The target was the medium/long-chain acyl-CoA thioesterase YigI from Gammaproteobacteria: MGFELVEAGPGSMHGRMVIRDDFMTPIGNMHGGVLSAFCDHMLGTVCYSAMKPGQWAATAEFKINLTAPVVGGVVDAYAEIVNLSRTMAVVRIDLHNNDRVCAVVQGTVMIRDPKPKA

The starting design was a 71-residue minibinder: HPPRMTQREFFEEMLEEAEEKIEEEEEEGDEDVDDVLEEFSSLDESGEEVRVVLNLRNAANLARHLLRYLQ

Co-folded model of the target and the binder:
Amino acid sequence: MGFELVEAGPGSMHGRMVIRDDFMTPIGNMHGGVLSAFCDHMLGTVCYSAMKPGQWAATAEFKINLTAPVVGGVVDAYAEIVNLSRTMAVVRIDLHNNDRVCAVVQGTVMIRDPKPKA
Amino acid sequence: HPPRMTQREFFEEMLEEAEEKIEEEEEEGDEDVDDVLEEFSSLDESGEEVRVVLNLRNAANLARHLLRYLQ
Repeated sequence: MGFELVEAGPGSMHGRMVIRDDFMTPIGNMHGGVLSAFCDHMLGTVCYSAMKPGQWAATAEFKINLTAPVVGGVVDAYAEIVNLSRTMAVVRIDLHNNDRVCAVVQGTVMIRDPKPKA
Repeated sequence: HPPRMTQREFFEEMLEEAEEKIEEEEEEGDEDVDDVLEEFSSLDESGEEVRVVLNLRNAANLARHLLRYLQ
């Protein structure tokens, strides 16, 4: 996926995806599925900066509002946990391509405890 | 001048250091481990800073999670 972490803090994360040519459609825009996979990765990953020990994250849903085409270079994602409870997180992500906002995301991540005893 | 390493190396070292410090704090009976933020940083292969500021347990959890994807 070409994922790189830039910065992480409690409930926040700046990650980036280095764009490869095989991410691109013949028209020159990034495939929507690639962008969606990066968003899903960021949704889950930011939760690890704030979840309690032993919990794990599973994405329940998210919506992407595309505001500009992604055309090459890198995509920077700025994820922030808006709300965290024992069982779920609401996460916002702002995505930039070449210093232009290219997408805004809100998603829901389920927070799961490990099951006690079998 | 933070050390230069790959992201994989950075998270491997962050995980190792965090686990060692957690073990030390538990031996000393320090119950406040999760209240303290620790800083981990390096320069990546392109010379840009990678920076994590998290408590030790979250840093370890993040590192374990990301190492699954960086192989």

The site combined a strand edge with a neighbouring helix. The binder's second strand paired with the backbone of target V6 and A8, while its second helix lay against target H41, T45, Y48 and S49. Its first helix covered target E4 and L5.

All structures and outcomes here were computed, and none was tested experimentally. Each variant carried swaps in the binder and was compared with the reference, the best design up to that point.

## Variant 1: Q7F, L37M, R51K

Binder Q7, in the first helix, lay against target E4 and L5 and hydrogen-bonded to the L5 backbone. Loop residue L37 touched target P10, and R51 paired with target V6 and A8. Predicted binding was essentially unchanged, and the swaps were not kept. Only the hydrogen bond from position 7 disappeared, suggesting that it was dispensable in this combination.

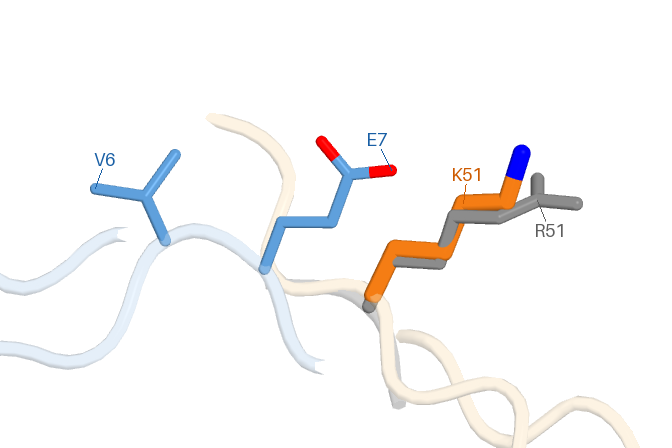
R51K beside target V6 and E7, with the old side chain gray, the new one orange and target residues blue. Dashes in these pictures mark polar contacts in a single prediction; a bond that most other predictions lack is treated as absent in the text.

## Variant 2: V50F, V53Y, L66S

In the binder's second strand, V50 rested on target L5 and V53 bonded to the backbone of target A8. Helical L66 touched target F3 and T45. Predicted affinity fell steeply. Y53 kept the backbone bond and R51 gained contact with target E7, but F50 only grazed the target and S66 had no lasting contact. Lost hydrophobic packing was the likely cost.

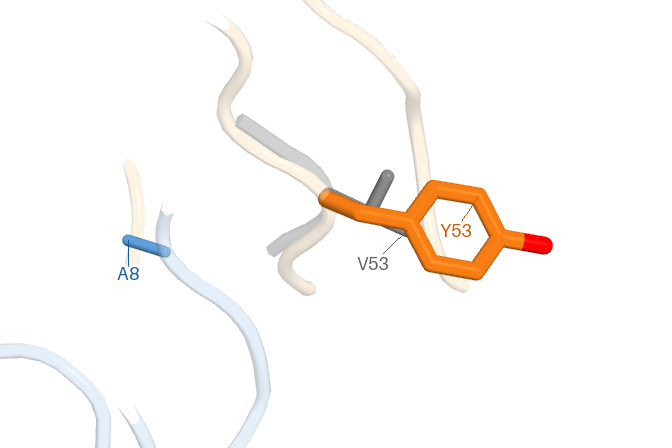
V53Y beside target A8.

## Variant 3: Y69V

Y69, late in the binder's second helix, lay against target H41. With valine there, the design was predicted to bind better and became the reference. V69 hardly reached H41, but binder L70 now settled on target F3. The smaller side chain may have let the end of the helix fit more comfortably.

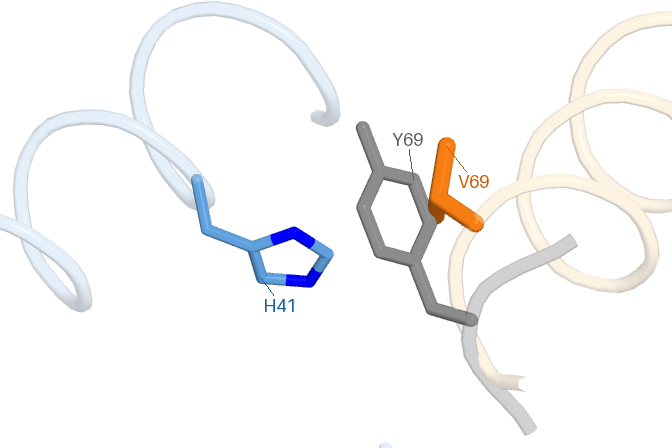
Y69V beside target H41.

## Variant 4: D44T, L54I, L62F

D44, in the binder's first strand, sat near the like-charged target E4. Second-strand L54 touched target G9, P10 and S49, and helical L62 touched target M13 and Y48. The variant was predicted to bind much more weakly. T44 made no stable contact and I54 lost S49, while F62 also reached target L5, A8, T45 and S49. The ring may have crowded the interface, although its effect was not isolated.

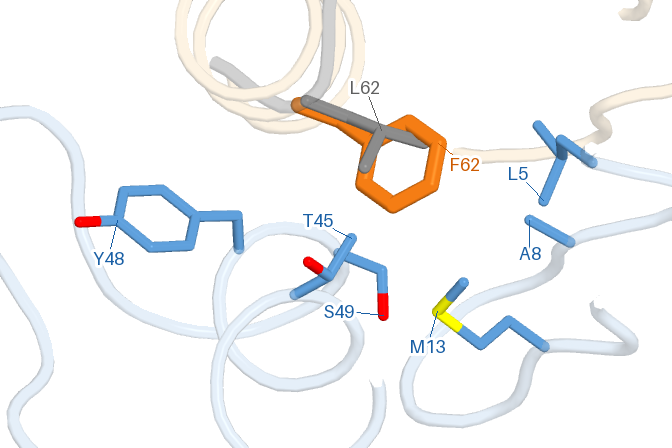
L62F among target L5, A8, M13, T45, Y48 and S49.

## Variant 5: E48Q, V53R, L54E

Along the binder's second strand, E48 by now only brushed target R16, V53 paired with target A8, and L54 covered target G9, P10 and S49. Predicted binding was far weaker, and the binder could not be placed reliably. Burying a carboxylate is costly, which made L54E a plausible cause.

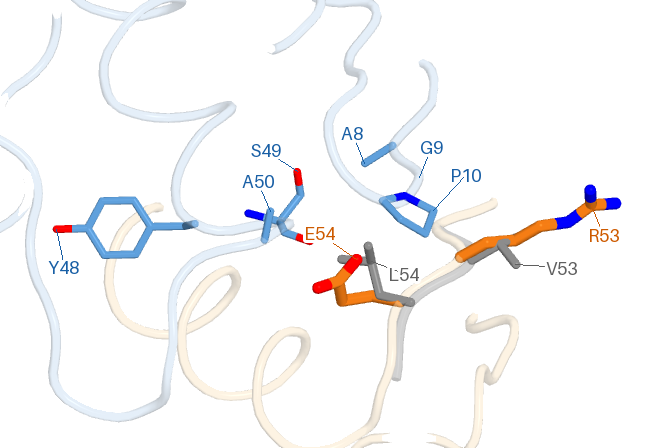
L54E and V53R overlaid on the reference pose, near target A8, G9, P10 and S49.

## Variant 6: Q7E, S41E, N58Q

Binder Q7 touched target E4 and L5, while first-strand S41 had no regular partner. Helical N58 hydrogen-bonded to the backbone of target Y48 and M51 and lay against S49 and A50. Predicted affinity fell. E7 kept its hydrogen bond but lost its packing, E41 stayed unengaged, and Q58 bonded to target S49 instead. A new bond from binder N61 to target M51 apparently did not compensate.

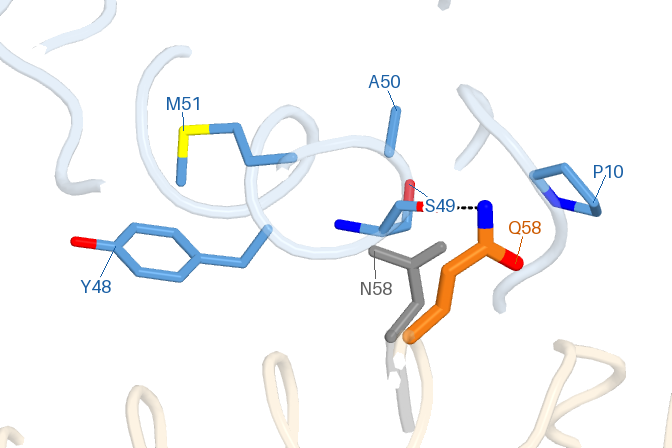
N58Q near target Y48, S49, A50 and M51.

## Variant 7: E49A, R51N, L54F

In the binder's pairing strand, E49 grazed target V6 and L54 covered target G9, P10 and S49. R51, besides its backbone bonds, formed a salt bridge with target E7. This variant was predicted to bind far worse, with no dependable bound arrangement. Removing the charge at 51 or adding bulk at 54 could each have contributed.

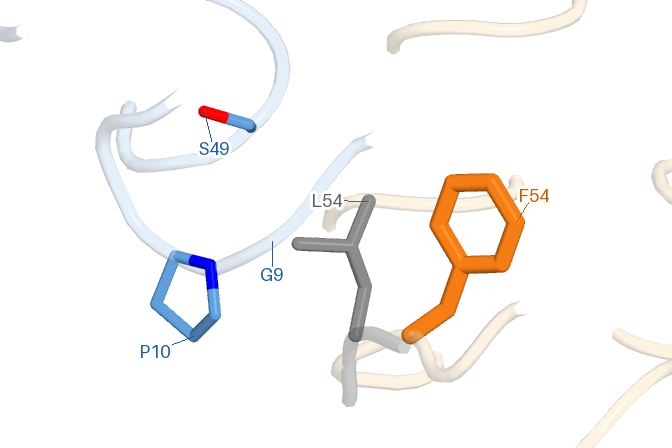
L54F overlaid on the reference pose, with target G9, P10 and S49.

## Variant 8: Q7L

Binder Q7 offered both packing and a hydrogen bond to target L5, and also touched target E4. Predicted binding was weaker with leucine. L7 lay against target F3 and E4, having left L5. Since F7 had been tolerated without the hydrogen bond, the lost L5 packing seemed the better explanation.

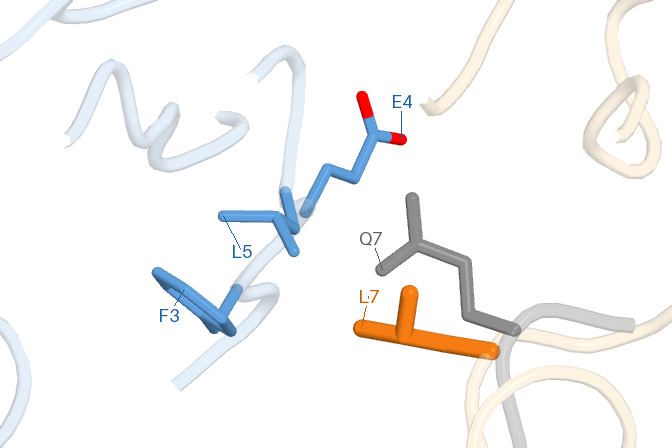
Q7L beside target F3, E4 and L5.

## Variant 9: L54H, N58K, H65M

Binder L54 sat by target P10, and N58 bonded to target Y48 and M51. H65, further along the second helix, hydrogen-bonded to target T45 and leaned on Y48. Predicted affinity dropped sharply, and the binder's position became uncertain. With several anchoring residues replaced together, no single swap could be blamed.

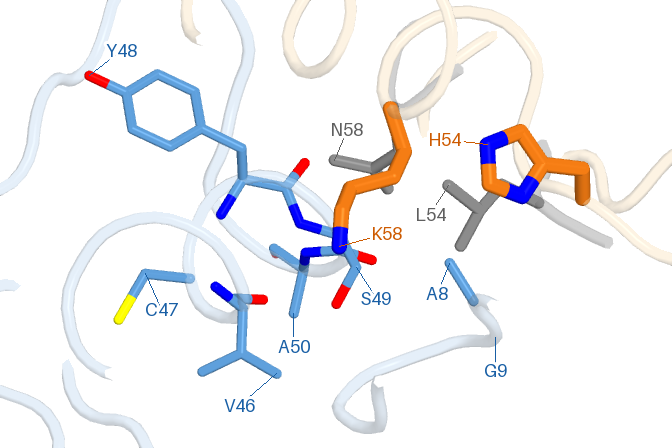
N58K and L54H overlaid on the reference pose, near target A8, G9, Y48, S49 and A50.

## Variant 10: Q7Y, L54Y, N61D

Binder Q7 met target E4 and L5, and L54 met target G9, P10 and S49. Helical N61 skimmed target Y48 and the loop from M51 to P53. The design was predicted to bind much more weakly, and no trustworthy complex emerged. As in variant 7, a ring at 54 may have been too large.

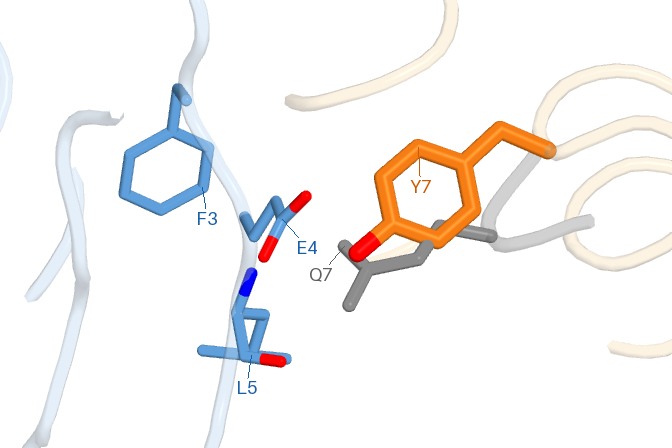
Q7Y overlaid on the reference pose, with target F3, E4 and L5.

## Variant 11: L54A, N61H, H65F

Binder L54 covered target G9, P10 and S49, N61 lightly touched target Y48 and the following loop, and H65 engaged target T45 and Y48. Predicted binding was much weaker. A54 lost its contacts, H61 rested on Y48, and F65 touched T45 without a hydrogen bond. The losses at 54 and 65 probably outweighed the new contact.

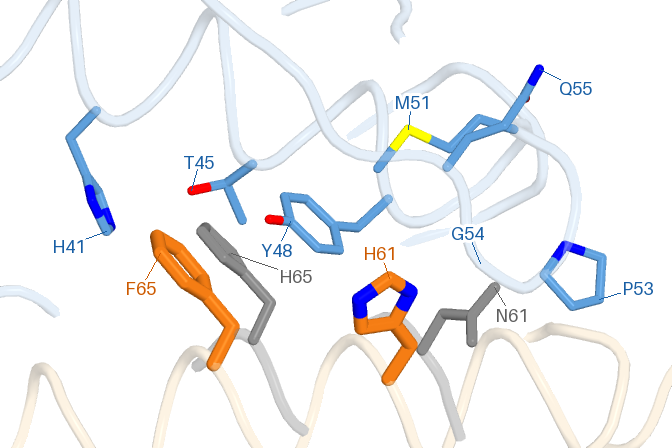
N61H and H65F near target H41, T45, Y48, M51 and P53.

## Variant 12: Q7I

Isoleucine replaced the binder glutamine that lay on target E4 and L5 and bonded to the L5 backbone. The variant was predicted to bind worse. Like leucine, I7 touched target F3 and E4, again suggesting that contact with L5 mattered more than added hydrophobicity.

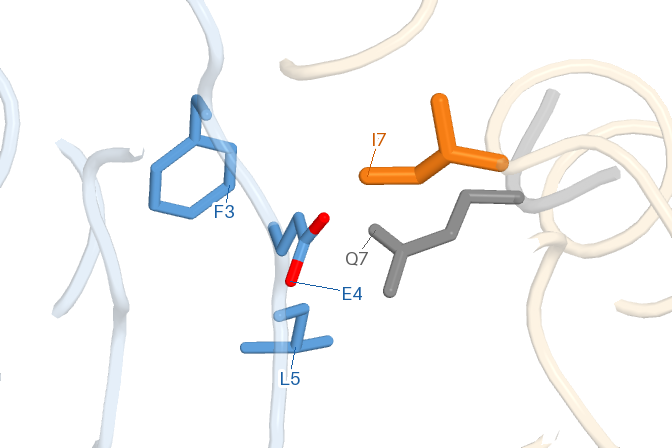
Q7I beside target F3, E4 and L5.

## Variant 13: Q7H, L37W, L62Y

Binder Q7 contacted target E4 and L5, L37 target P10, and L62 target M13 and Y48. Predicted affinity fell a long way, leaving no reliable docking geometry. Together with variant 4, this hinted that position 62 lacked room for a ring, although the other swaps could also have interfered.

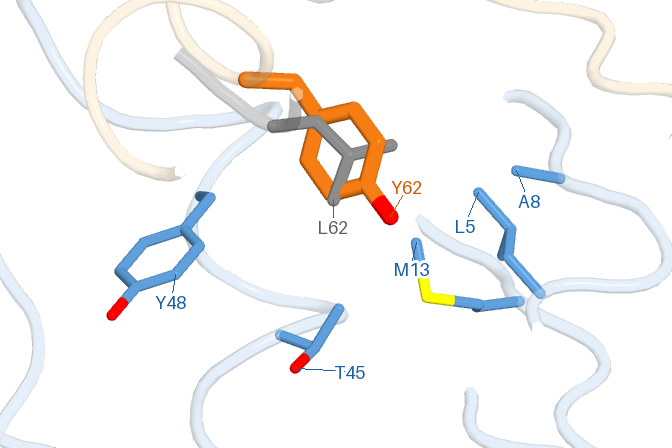
L62Y among target L5, A8, M13, T45 and Y48.

## Variant 14: E48R, E49K, L56D

Binder E48 and E49 made glancing contact with target R16 and V6, respectively, while L56, in the second helix, had no consistent target partner. The design was predicted to bind far worse and could not be confidently positioned. The old contacts did not explain this; aspartate at 56 might have disturbed the binder's own fold.

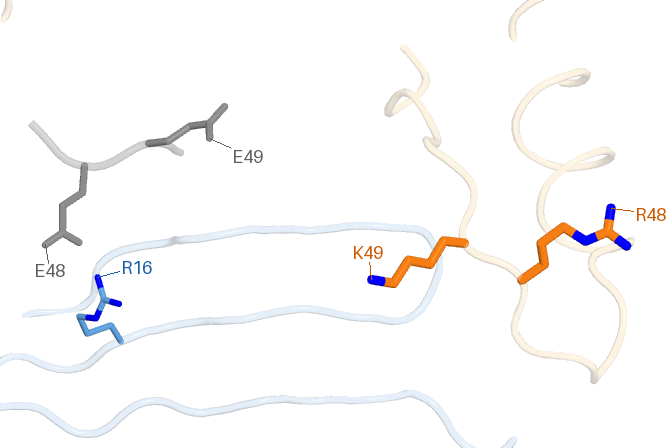
E49K and E48R overlaid on the reference pose, with target R16.

## Variant 15: L70Y

L70, in the binder's tail, rested on target F3. With tyrosine, predicted affinity fell. Y70 scarcely reached F3, although binder V69 gained contact with target H41. Leucine apparently fitted against the phenyl ring better than the larger, more polar tyrosine.

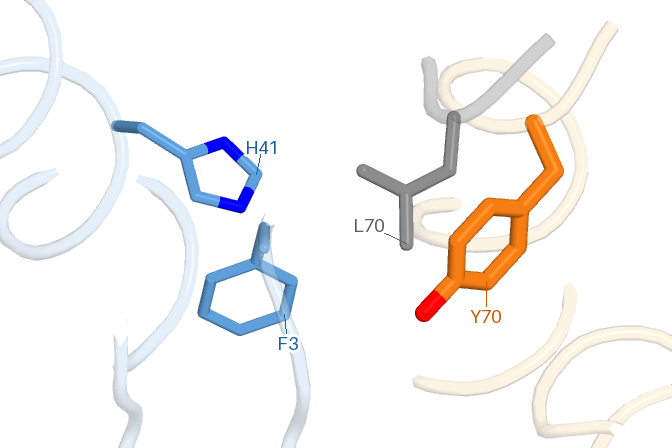
L70Y with target F3 and H41.

## Variant 16: N58M

Binder N58 bonded to the backbone of target Y48 and M51, where the target helix ended. Predicted binding stayed about level, and the reference was retained. M58 lay against target S49, A50, M51 and P53, while binder N61 took over the backbone bonds. Binder R57 lost target P53, and L62 lost target Y48. The gains and losses appeared to cancel.

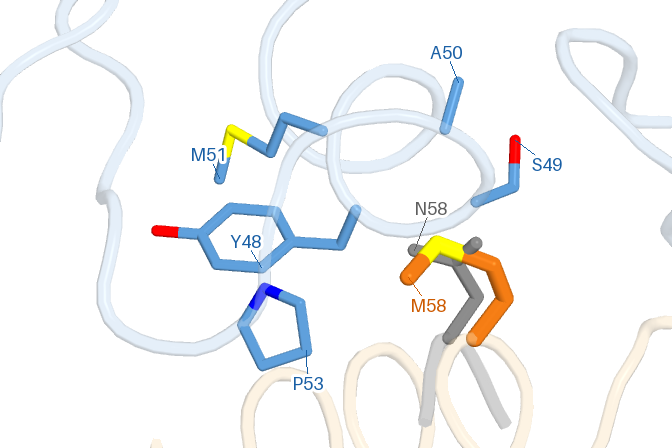
N58M among target Y48, S49, A50, M51 and P53.

## Variant 17: L54V

Binder L54 spanned target G9, P10 and S49. Valine left predicted affinity much the same and was not carried forward. V54 held G9 and P10 but not S49, suggesting that the first two were the important partners. The same loss by I54 was therefore unlikely to explain variant 4 alone.

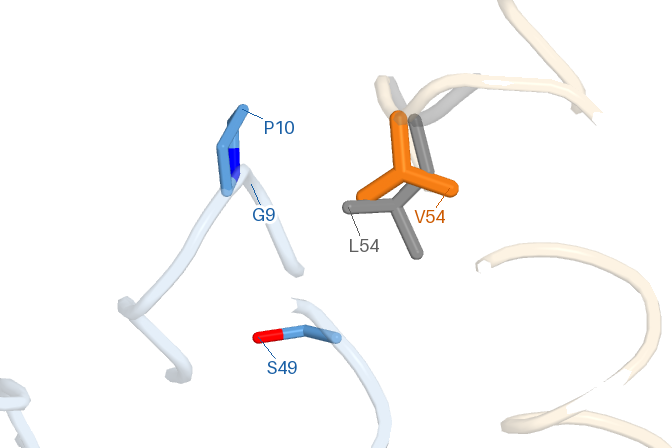
L54V beside target G9, P10 and S49.

## Variant 18: P2L, E48R, V53K

P2, near the binder's N terminus, had no persistent target contact. E48 brushed target R16, and V53 paired with target A8. The variant was predicted to bind more tightly and became the reference. L2 remained unengaged, K53 kept the backbone bond, and R48 lay against R16 despite their like charges. Arginines can stack, but these contacts neither clearly explained the gain nor singled out a swap.

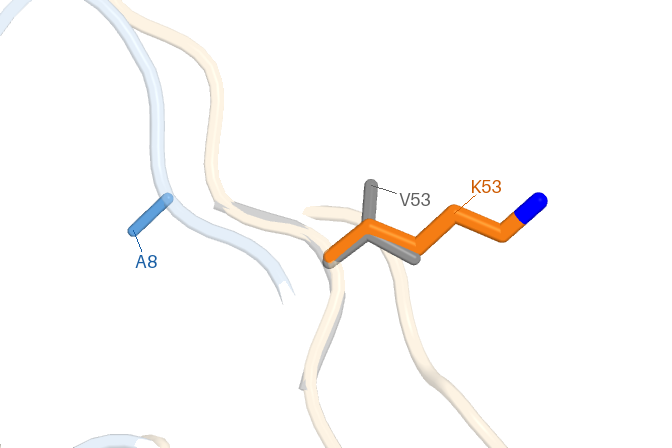
V53K beside target A8.

## What the predictions favored

The best design was variant 18, which carried P2L, E48R, V53K and Y69V. It had a confidently modelled interface and was predicted to bind far better than the start.

Its sequence was: HLPRMTQREFFEEMLEEAEEKIEEEEEEGDEDVDDVLEEFSSLDESGREVRVKLNLRNAANLARHLLRVLQ

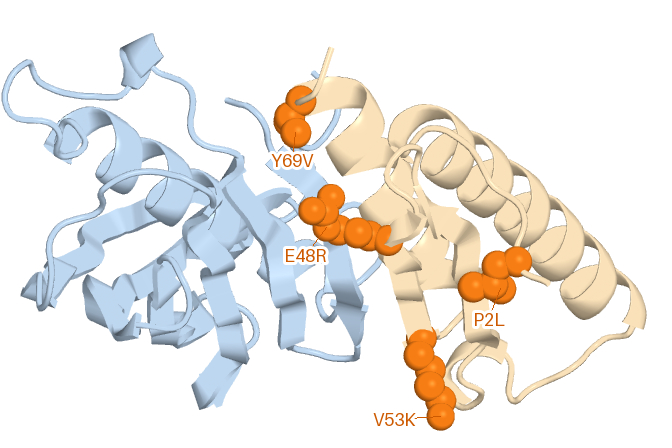
The final complex, with the target pale blue, the binder pale orange and side chains that differ from the start as orange spheres.

The predictions favored a binder strand paired with target V6 and A8 through positions 51 and 53, where backbone bonds allowed some freedom of side chain. Around it they favored moderately sized aliphatic residues: V50 on target L5, leucine or valine at 54 on target G9 and P10, L62 on target M13 and Y48, and L66 on target T45. Valine was preferred to tyrosine at 69, with L70 reaching target F3.

Binder position 7 fared best when it lay against target L5, as glutamine and phenylalanine did. Position 58 accepted asparagine or methionine, with the target's Y48 and M51 backbone hydrogen-bonded in both cases, and H65 supplied a polar partner for target T45.

Single swaps argued against leucine or isoleucine at 7 and tyrosine at 70. Combined swaps argued, less directly, against charged, aromatic or very small residues at 54, rings at 50 or 62, serine at 66, and replacing H65.